Researcher: The target is large ribosomal subunit protein bL9 from the Parcubacteria group, possibly just one domain of it: MQVILRKQVEKLGHAGDVKDVSSGYFRNFLFPRGLAHLATAAGLEQAKRMQRDAAYQHAKDQEAFAMFLEALQKEQIVILRKATDEGHLFGSVTEADIVSALAGKGHNLDEKHIHLEAHIKELGTYPVTVIFDDMVTGIISITVERDQSPSQK

The starting design is a 63-residue minibinder: SRVEYAVAMGKIYLSLAGNPKMLRRGIERVRRALEQADDDDDPEEIRELRELLRRLERELRRN

Computed backbone of the complex, before any changes:
Amino acid sequence: MQVILRKQVEKLGHAGDVKDVSSGYFRNFLFPRGLAHLATAAGLEQAKRMQRDAAYQHAKDQEAFAMFLEALQKEQIVILRKATDEGHLFGSVTEADIVSALAGKGHNLDEKHIHLEAHIKELGTYPVTVIFDDMVTGIISITVERDQSPSQK
Amino acid sequence: SRVEYAVAMGKIYLSLAGNPKMLRRGIERVRRALEQADDDDDPEEIRELRELLRRLERELRRN
Repeated sequence: MQVILRKQVEKLGHAGDVKDVSSGYFRNFLFPRGLAHLATAAGLEQAKRMQRDAAYQHAKDQEAFAMFLEALQKEQIVILRKATDEGHLFGSVTEADIVSALAGKGHNLDEKHIHLEAHIKELGTYPVTVIFDDMVTGIISITVERDQSPSQK
Repeated sequence: SRVEYAVAMGKIYLSLAGNPKMLRRGIERVRRALEQADDDDDPEEIRELRELLRRLERELRRN
């Protein structure tokens, strides 16, 4: 029988999905828990509309994120650090340091959405992954340069 | 979570403050997330989402 999911159900689908399930599964598990309803003609039209609205919202979010990444690409995000002659940092650059540098440019990201496989320990330019959701991800470029403090005035 | 995602996107829209269209879109996005919030959502993230809404509204008025 066809049912429309009202909520995410593990190993079955997401809210708004139309699934073919056994009548026992529907009547004894899905319906009593408010997880699904019968796929009536009206219900199928509502589910289709919900799917379109979700897809539209996701496309809008992806557009905004792409504009944000484009803006960051025009800005050189540079972190200044003291380093040895060989270019090794005395410390490291962490997710928190990247968040701080972005905030100084007026861009507010949470460090939990910044993915570094390892903290940066050398000068250079590094691709940094930003992950909000399985579907909204992107890469920003961060440059770590030697801190050459101005000479005495 | 849905609220955590909305907070992250709200911050993205706020970073685009020079664009009134994006600010209006951000406001709608954040308001919808607040309307869908329930008792299972983290109160701290809900508070942060409300603060983001106020900041987005303020930036829109400056345009």

Where do they meet?

Modeller: The site spans target helices carrying Q57 to F68, K112 and H113, a loop from G106 to D110, and F132 on a strand. The binder's first helix lays I12 against target F65, F68 and F132, while its second brings R25 to target E63 and R29 to target D61. All structures and binding outcomes here are computational estimates, and none has been measured.

Researcher: The starting design is our incumbent, the best so far. What does E4Y+R29N do to it?

Modeller: Predicted affinity holds about level, so the incumbent stays. Binder position 4 trades a salt bridge with target K112 for a hydrogen bond to D110, still touching K112. N29 replaces the salt bridge to target D61 with a hydrogen bond. The new bonds may offset the lost ones.

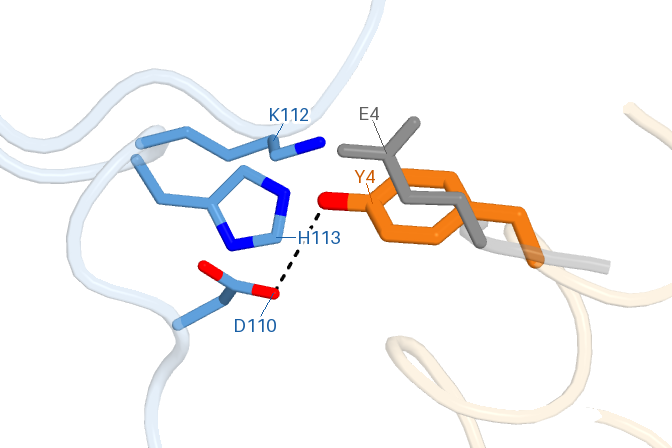
E4Y beside target D110, K112 and H113, with the old side chain gray, the new one orange and target residues blue. Here and below, any dashes link polar atoms that lie close in one sampled model; the discussion ignores those that don't recur across predictions.

Researcher: And L16M+R32H?

Modeller: The modelled interaction gets weaker. Binder L16 rests against target A64 and M67, whereas methionine only grazes A64 and F68. H32 gives up a marginal contact with target Q57, and binder Y13 loses its hydrogen bond to D61. Branched leucine may fill this spot better than flexible methionine.

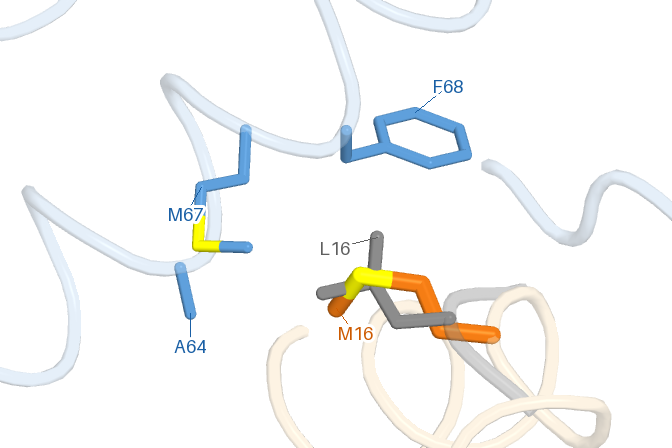
L16M with target A64, M67 and F68.

Researcher: What about Y13N+R29Y?

Modeller: Predicted affinity falls sharply, and the binder cannot be placed reliably. In the incumbent, Y13 hydrogen-bonds to target D61 and covers A64, while R29 pairs with D61's charge. Disturbing both partners of that aspartate at once may be the cause.

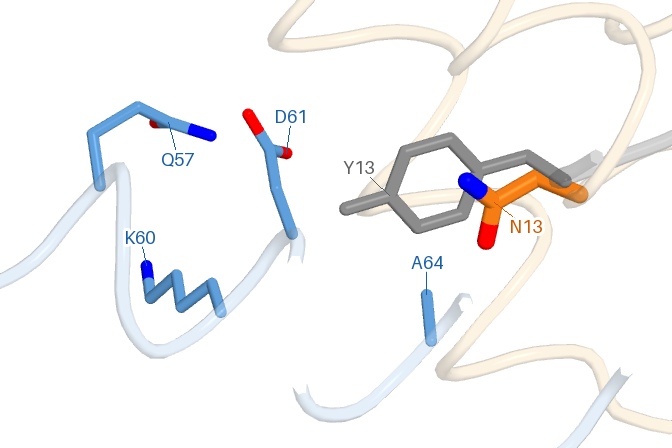
Y13N laid onto the earlier design's pose, near target Q57, K60, D61 and A64.

Researcher: How does K11Y+R25M compare?

Modeller: It weakens the modelled interaction. Binder Y11 still leans on target N108 and M25 on K60, but the salt bridges to D110 and E63 are gone. Binder L16 also leaves target A64. A new bridge from binder D40 to target K7 apparently cannot compensate.

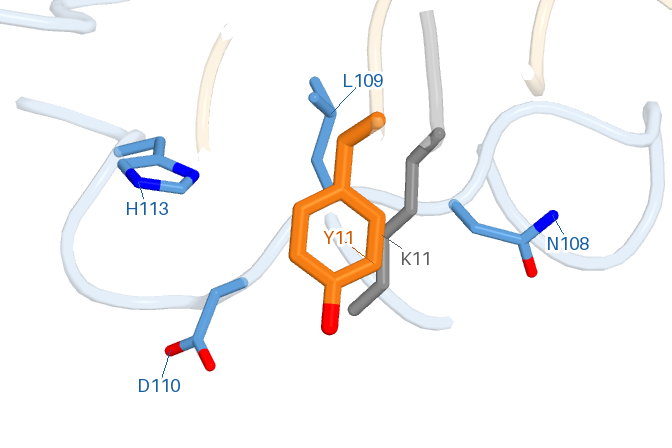
K11Y with target N108, L109, D110 and H113.

Researcher: What happens with I12H+Y13Q?

Modeller: The modelled interaction gets far weaker, leaving no trustworthy picture of the complex. Binder I12 normally nestles among three target phenylalanines, which probably suit a greasy side chain better than polar histidine. Y13 changes too, though, so the blame cannot be divided.

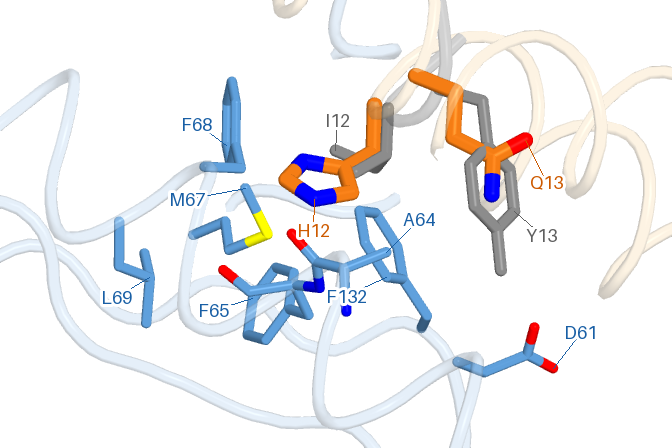
I12H+Y13Q laid onto the earlier design's pose, near target D61, A64, F65, F68 and F132.

Researcher: And the trial with R25D+E48L?

Modeller: Predicted affinity is essentially unchanged. Binder position 25 reverses its charge and switches salt-bridge partner from target E63 to K60; having both charges nearby seems to allow either. L48 removes a negative charge near target D110 but makes no lasting contact.

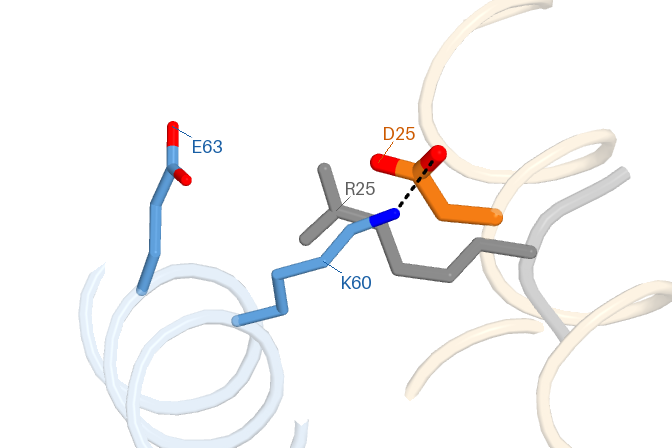
R25D with target K60 and E63.

Researcher: What does S15L+R29Y give?

Modeller: A large fall in predicted affinity, with no dependable binding position. Binder S15 sits against target F68 and H107, where leucine might crowd the loop. Tyrosine also removes the charge that binder R29 offers target D61, so either substitution could be responsible.

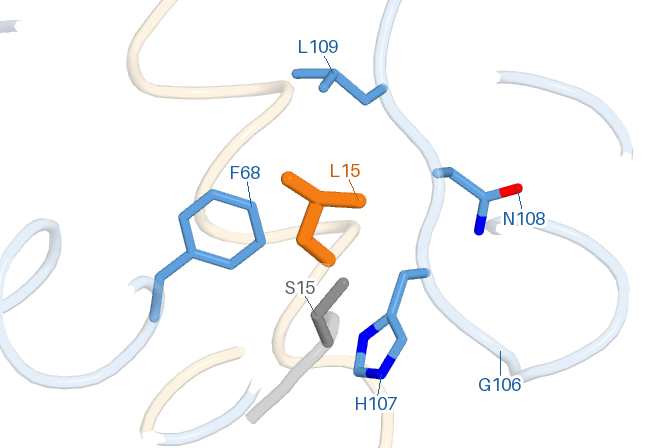
S15L beside target F68 and G106 to L109.

Researcher: How about M22D+R32K?

Modeller: Predicted affinity falls. Binder M22 lies against target M67, a nonpolar pairing that short, charged aspartate hardly maintains. K32 makes no consistent contact, and binder R25 loses its bridge to target E63. The lost methionine contact is a plausible cause.

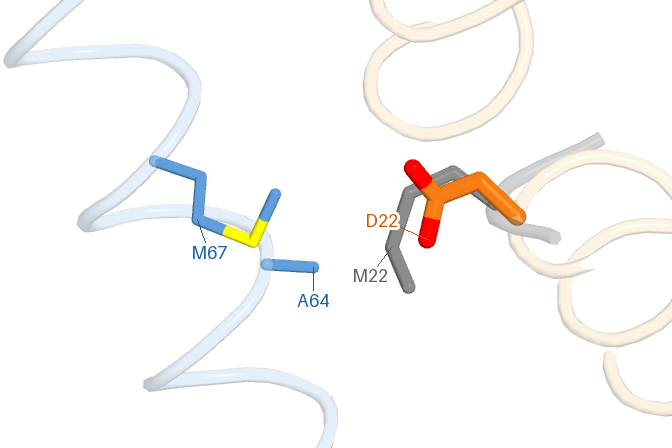
M22D with target A64 and M67.

Researcher: And Y13M+R29L?

Modeller: This pair makes the modelled interaction weaker. Binder M13 touches target D61 and A64 but lacks tyrosine's hydrogen bond, and L29 only brushes D61. Binder M22 also loses target M67. Surrounding a carboxylate with nonpolar groups in place of polar partners is probably costly.

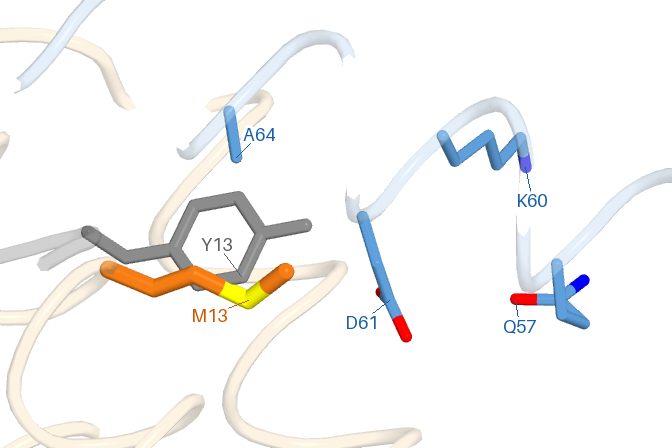
Y13M with target Q57, K60, D61 and A64.

Researcher: What comes of S15N+N63H?

Modeller: Predicted affinity rises, and this becomes the incumbent. Binder N15 keeps the contacts with target F68 and H107 and adds hydrogen bonds to N108's side chain and backbone. Binder L16 gains target F68, although binder Y5 and A8 lose contact with target D133 and F132, respectively. Binder position 63 stays off the interface, so the asparagine is the likelier contributor, though it is not tested alone.

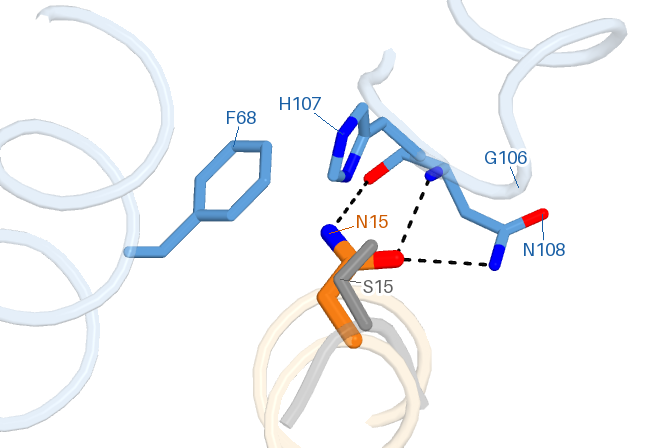
S15N with target F68, G106, H107 and N108.

Researcher: On that incumbent, what does A8M+R29H do?

Modeller: The modelled interaction weakens. Binder A8 only skims target K112 and H113, while methionine reaches H113 and F132. H29 exchanges the salt bridge to target D61 for a hydrogen bond. Asparagine made that exchange earlier without an overall predicted loss, so bulk at position 8 may matter too.

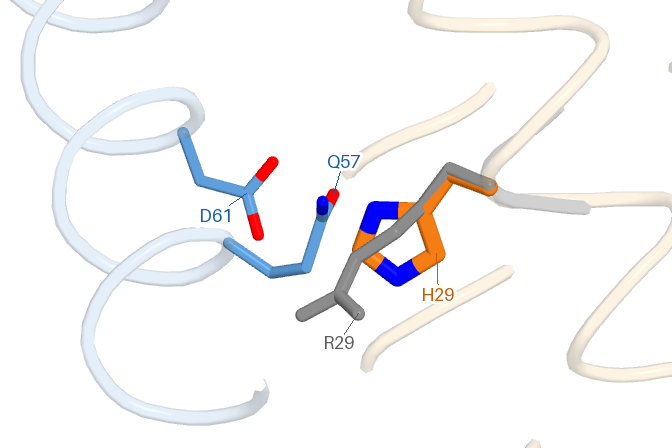
R29H with target Q57 and D61.

Researcher: And Y5N+N15T?

Modeller: Predicted affinity drops. Binder Y5 hydrogen-bonds to target D61 and lies against F132; the shorter asparagine loses both and bonds to K112 instead. T15 keeps both hydrogen bonds to target N108 but loses contact with H107. The missing aromatic ring may be the greater cost.

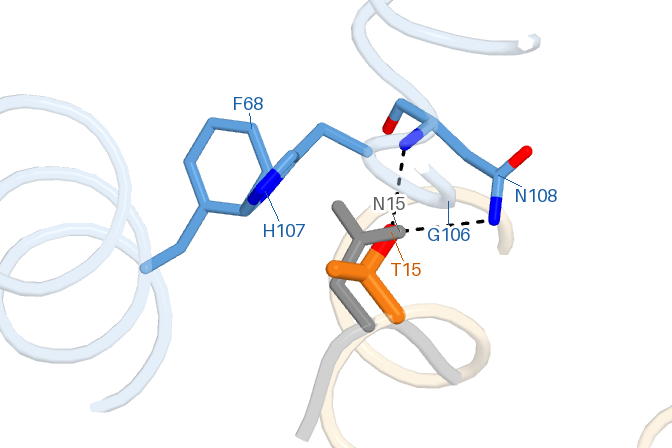
N15T with target F68, G106, H107 and N108.

Researcher: How does A8S+R55Q fare?

Modeller: The modelled interaction gets stronger, making this the new incumbent. Where binder A8 offered only a faint touch, serine hydrogen-bonds to target D110 and H113 with little added bulk. Q55 merely gives up a fleeting contact with target N108. That points to the hydroxyl, without isolating it.

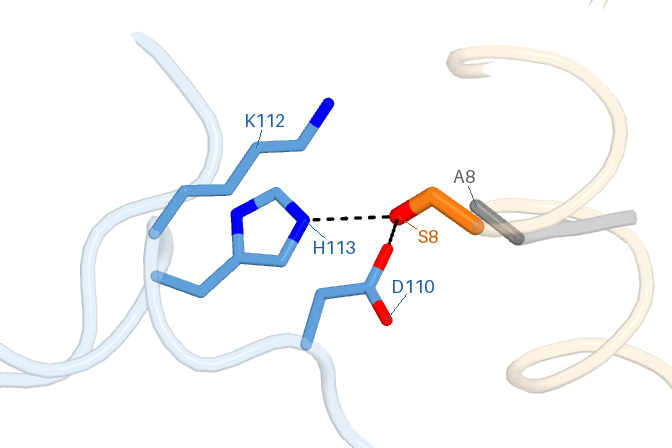
A8S with target D110, K112 and H113.

Researcher: What about R29Y+I46V on this incumbent?

Modeller: Predicted affinity falls steeply. Binder Y29 settles against target Q57, and the salt bridge to D61 disappears. Binder position 46 has no regular target contact before or after, so the lost bridge is the visible suspect.

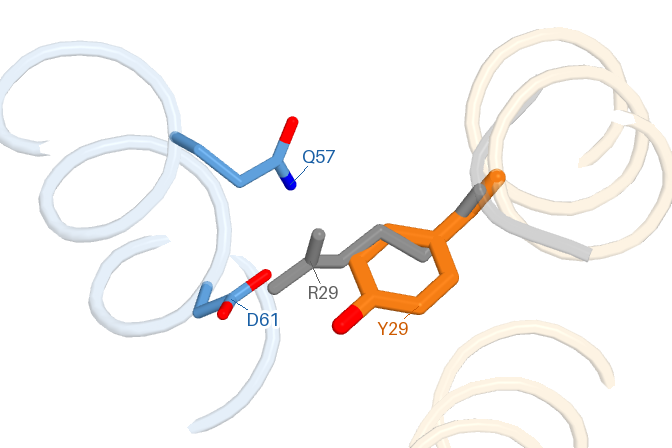
R29Y, from R29Y+I46V, with target Q57 and D61.

Researcher: And K21E+R29Y?

Modeller: The modelled interaction is weaker, though less drastically. Binder Y29 just grazes target Q57 and D61, again without the bridge, and position 21 stays clear of the target. Every variant carrying R29Y loses predicted affinity, suggesting tyrosine is a poor fit here. The contacts don't explain the differing sizes.

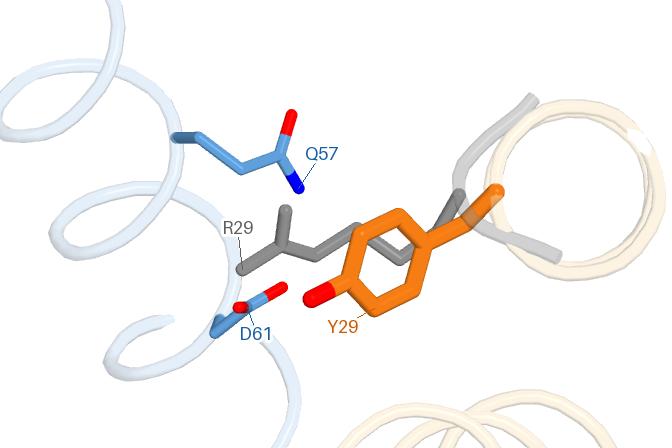
R29Y, from K21E+R29Y, with target Q57 and D61.

Researcher: What does R2A+E35A change?

Modeller: Predicted affinity stays about where it is, and so does the incumbent. Neither binder position engages the target, with its charged side chain or with alanine.

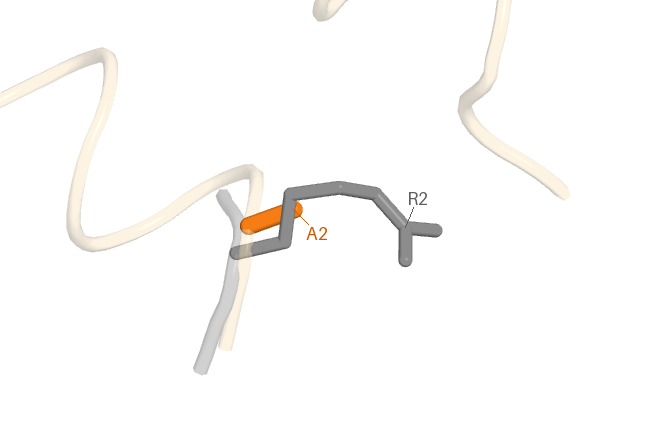
R2A, with no target residue close enough to be drawn.

Researcher: How about S8I+I12T?

Modeller: Here the modelled interaction gets weaker. Binder I8 touches target F65, K112 and H113 but forfeits serine's hydrogen bonds. T12 keeps isoleucine's neighbours, target A64, F65 and F68, while offering them less nonpolar surface. Binder Y5 and M9 shift from target F132 to F65, and Y5 loses its bond to D61. Both substitutions plausibly mismatch their surroundings.

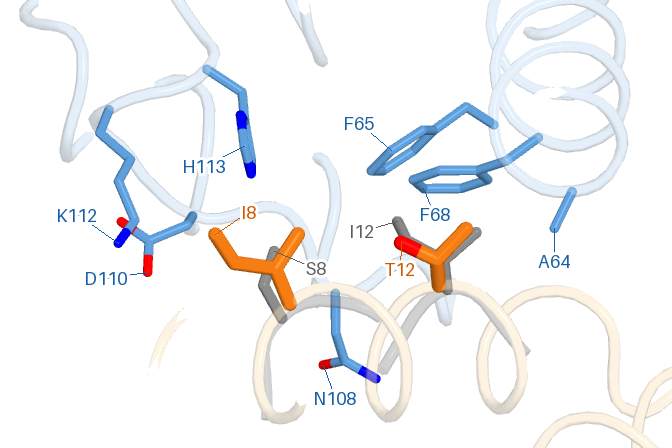
S8I+I12T with target A64, F65, F68, D110, K112 and H113.

Researcher: And S8E+K11H?

Modeller: Predicted affinity declines. Binder E8 forms a salt bridge with target K112 and bonds to H113, but puts a negative charge beside D110. H11 simultaneously gives up lysine's bridge to D110, and binder N15 loses a hydrogen bond to target N108. Repulsion replacing attraction at D110 may outweigh the gains.

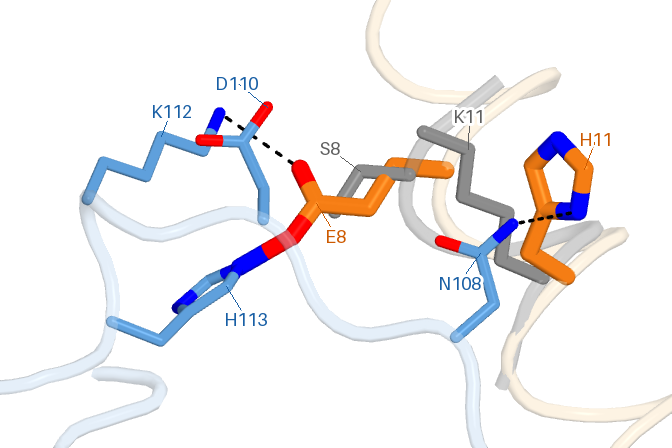
S8E+K11H with target N108, D110, K112 and H113.

Researcher: What does N15S+R25V do?

Modeller: The modelled interaction is about as strong as before, and the incumbent stands. Binder S15 now makes both hydrogen bonds to target N108, so asparagine is not essential for them. V25 still touches target K60, losing the bridge to E63 but also a like-charge encounter with K60, which may balance out. Binder S8 loses its bond to target H113, while binder E4 regains its bridge to K112.

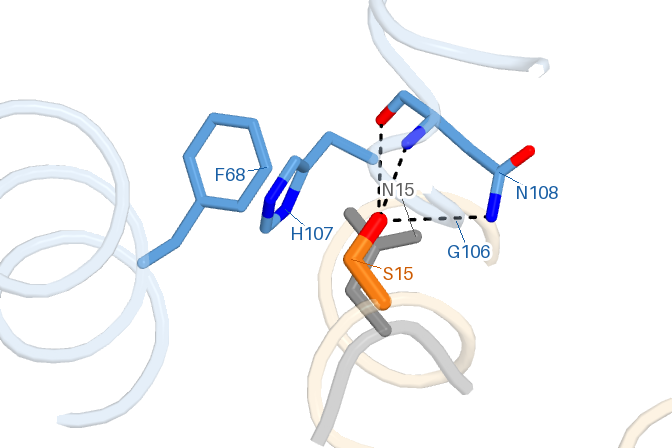
N15S with target F68, G106, H107 and N108.

Researcher: Which design is best overall?

Modeller: The one carrying A8S+S15N+R55Q+N63H, which has higher predicted affinity than the start and a confidently modelled interface: SRVEYAVSMGKIYLNLAGNPKMLRRGIERVRRALEQADDDDDPEEIRELRELLRQLERELRRH

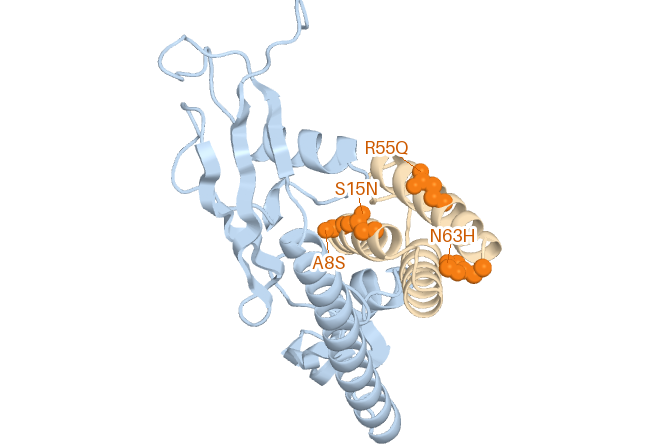
The whole final complex, with the target pale blue, the binder pale orange and side chains that differ from the start as orange spheres.

Researcher: So what does this target want from a binder?

Modeller: Substitutions come in pairs, so the lessons for single positions are inferences. The predictions favor a nonpolar centre, with binder I12, L16 and M22 covering target A64, F65, M67 and F68, and binder Y5 and M9 against target F132. Around it they favor polar partners: binder Y5, Y13 and R29 for target D61, binder K11 and a small hydroxyl at position 8 for target D110, and a compact hydrogen-bonding side chain, asparagine or serine, at position 15 for target N108.

Binder position 25 appears tolerant, accepting aspartate or valine, and positions 2 and 35 take alanine with little predicted effect. The predictions disfavor polar residues at binder positions 12 and 22, bulky or acidic ones at 8, giving up the lysine at 11, and stripping target D61 of its polar partners, particularly by putting tyrosine at binder position 29.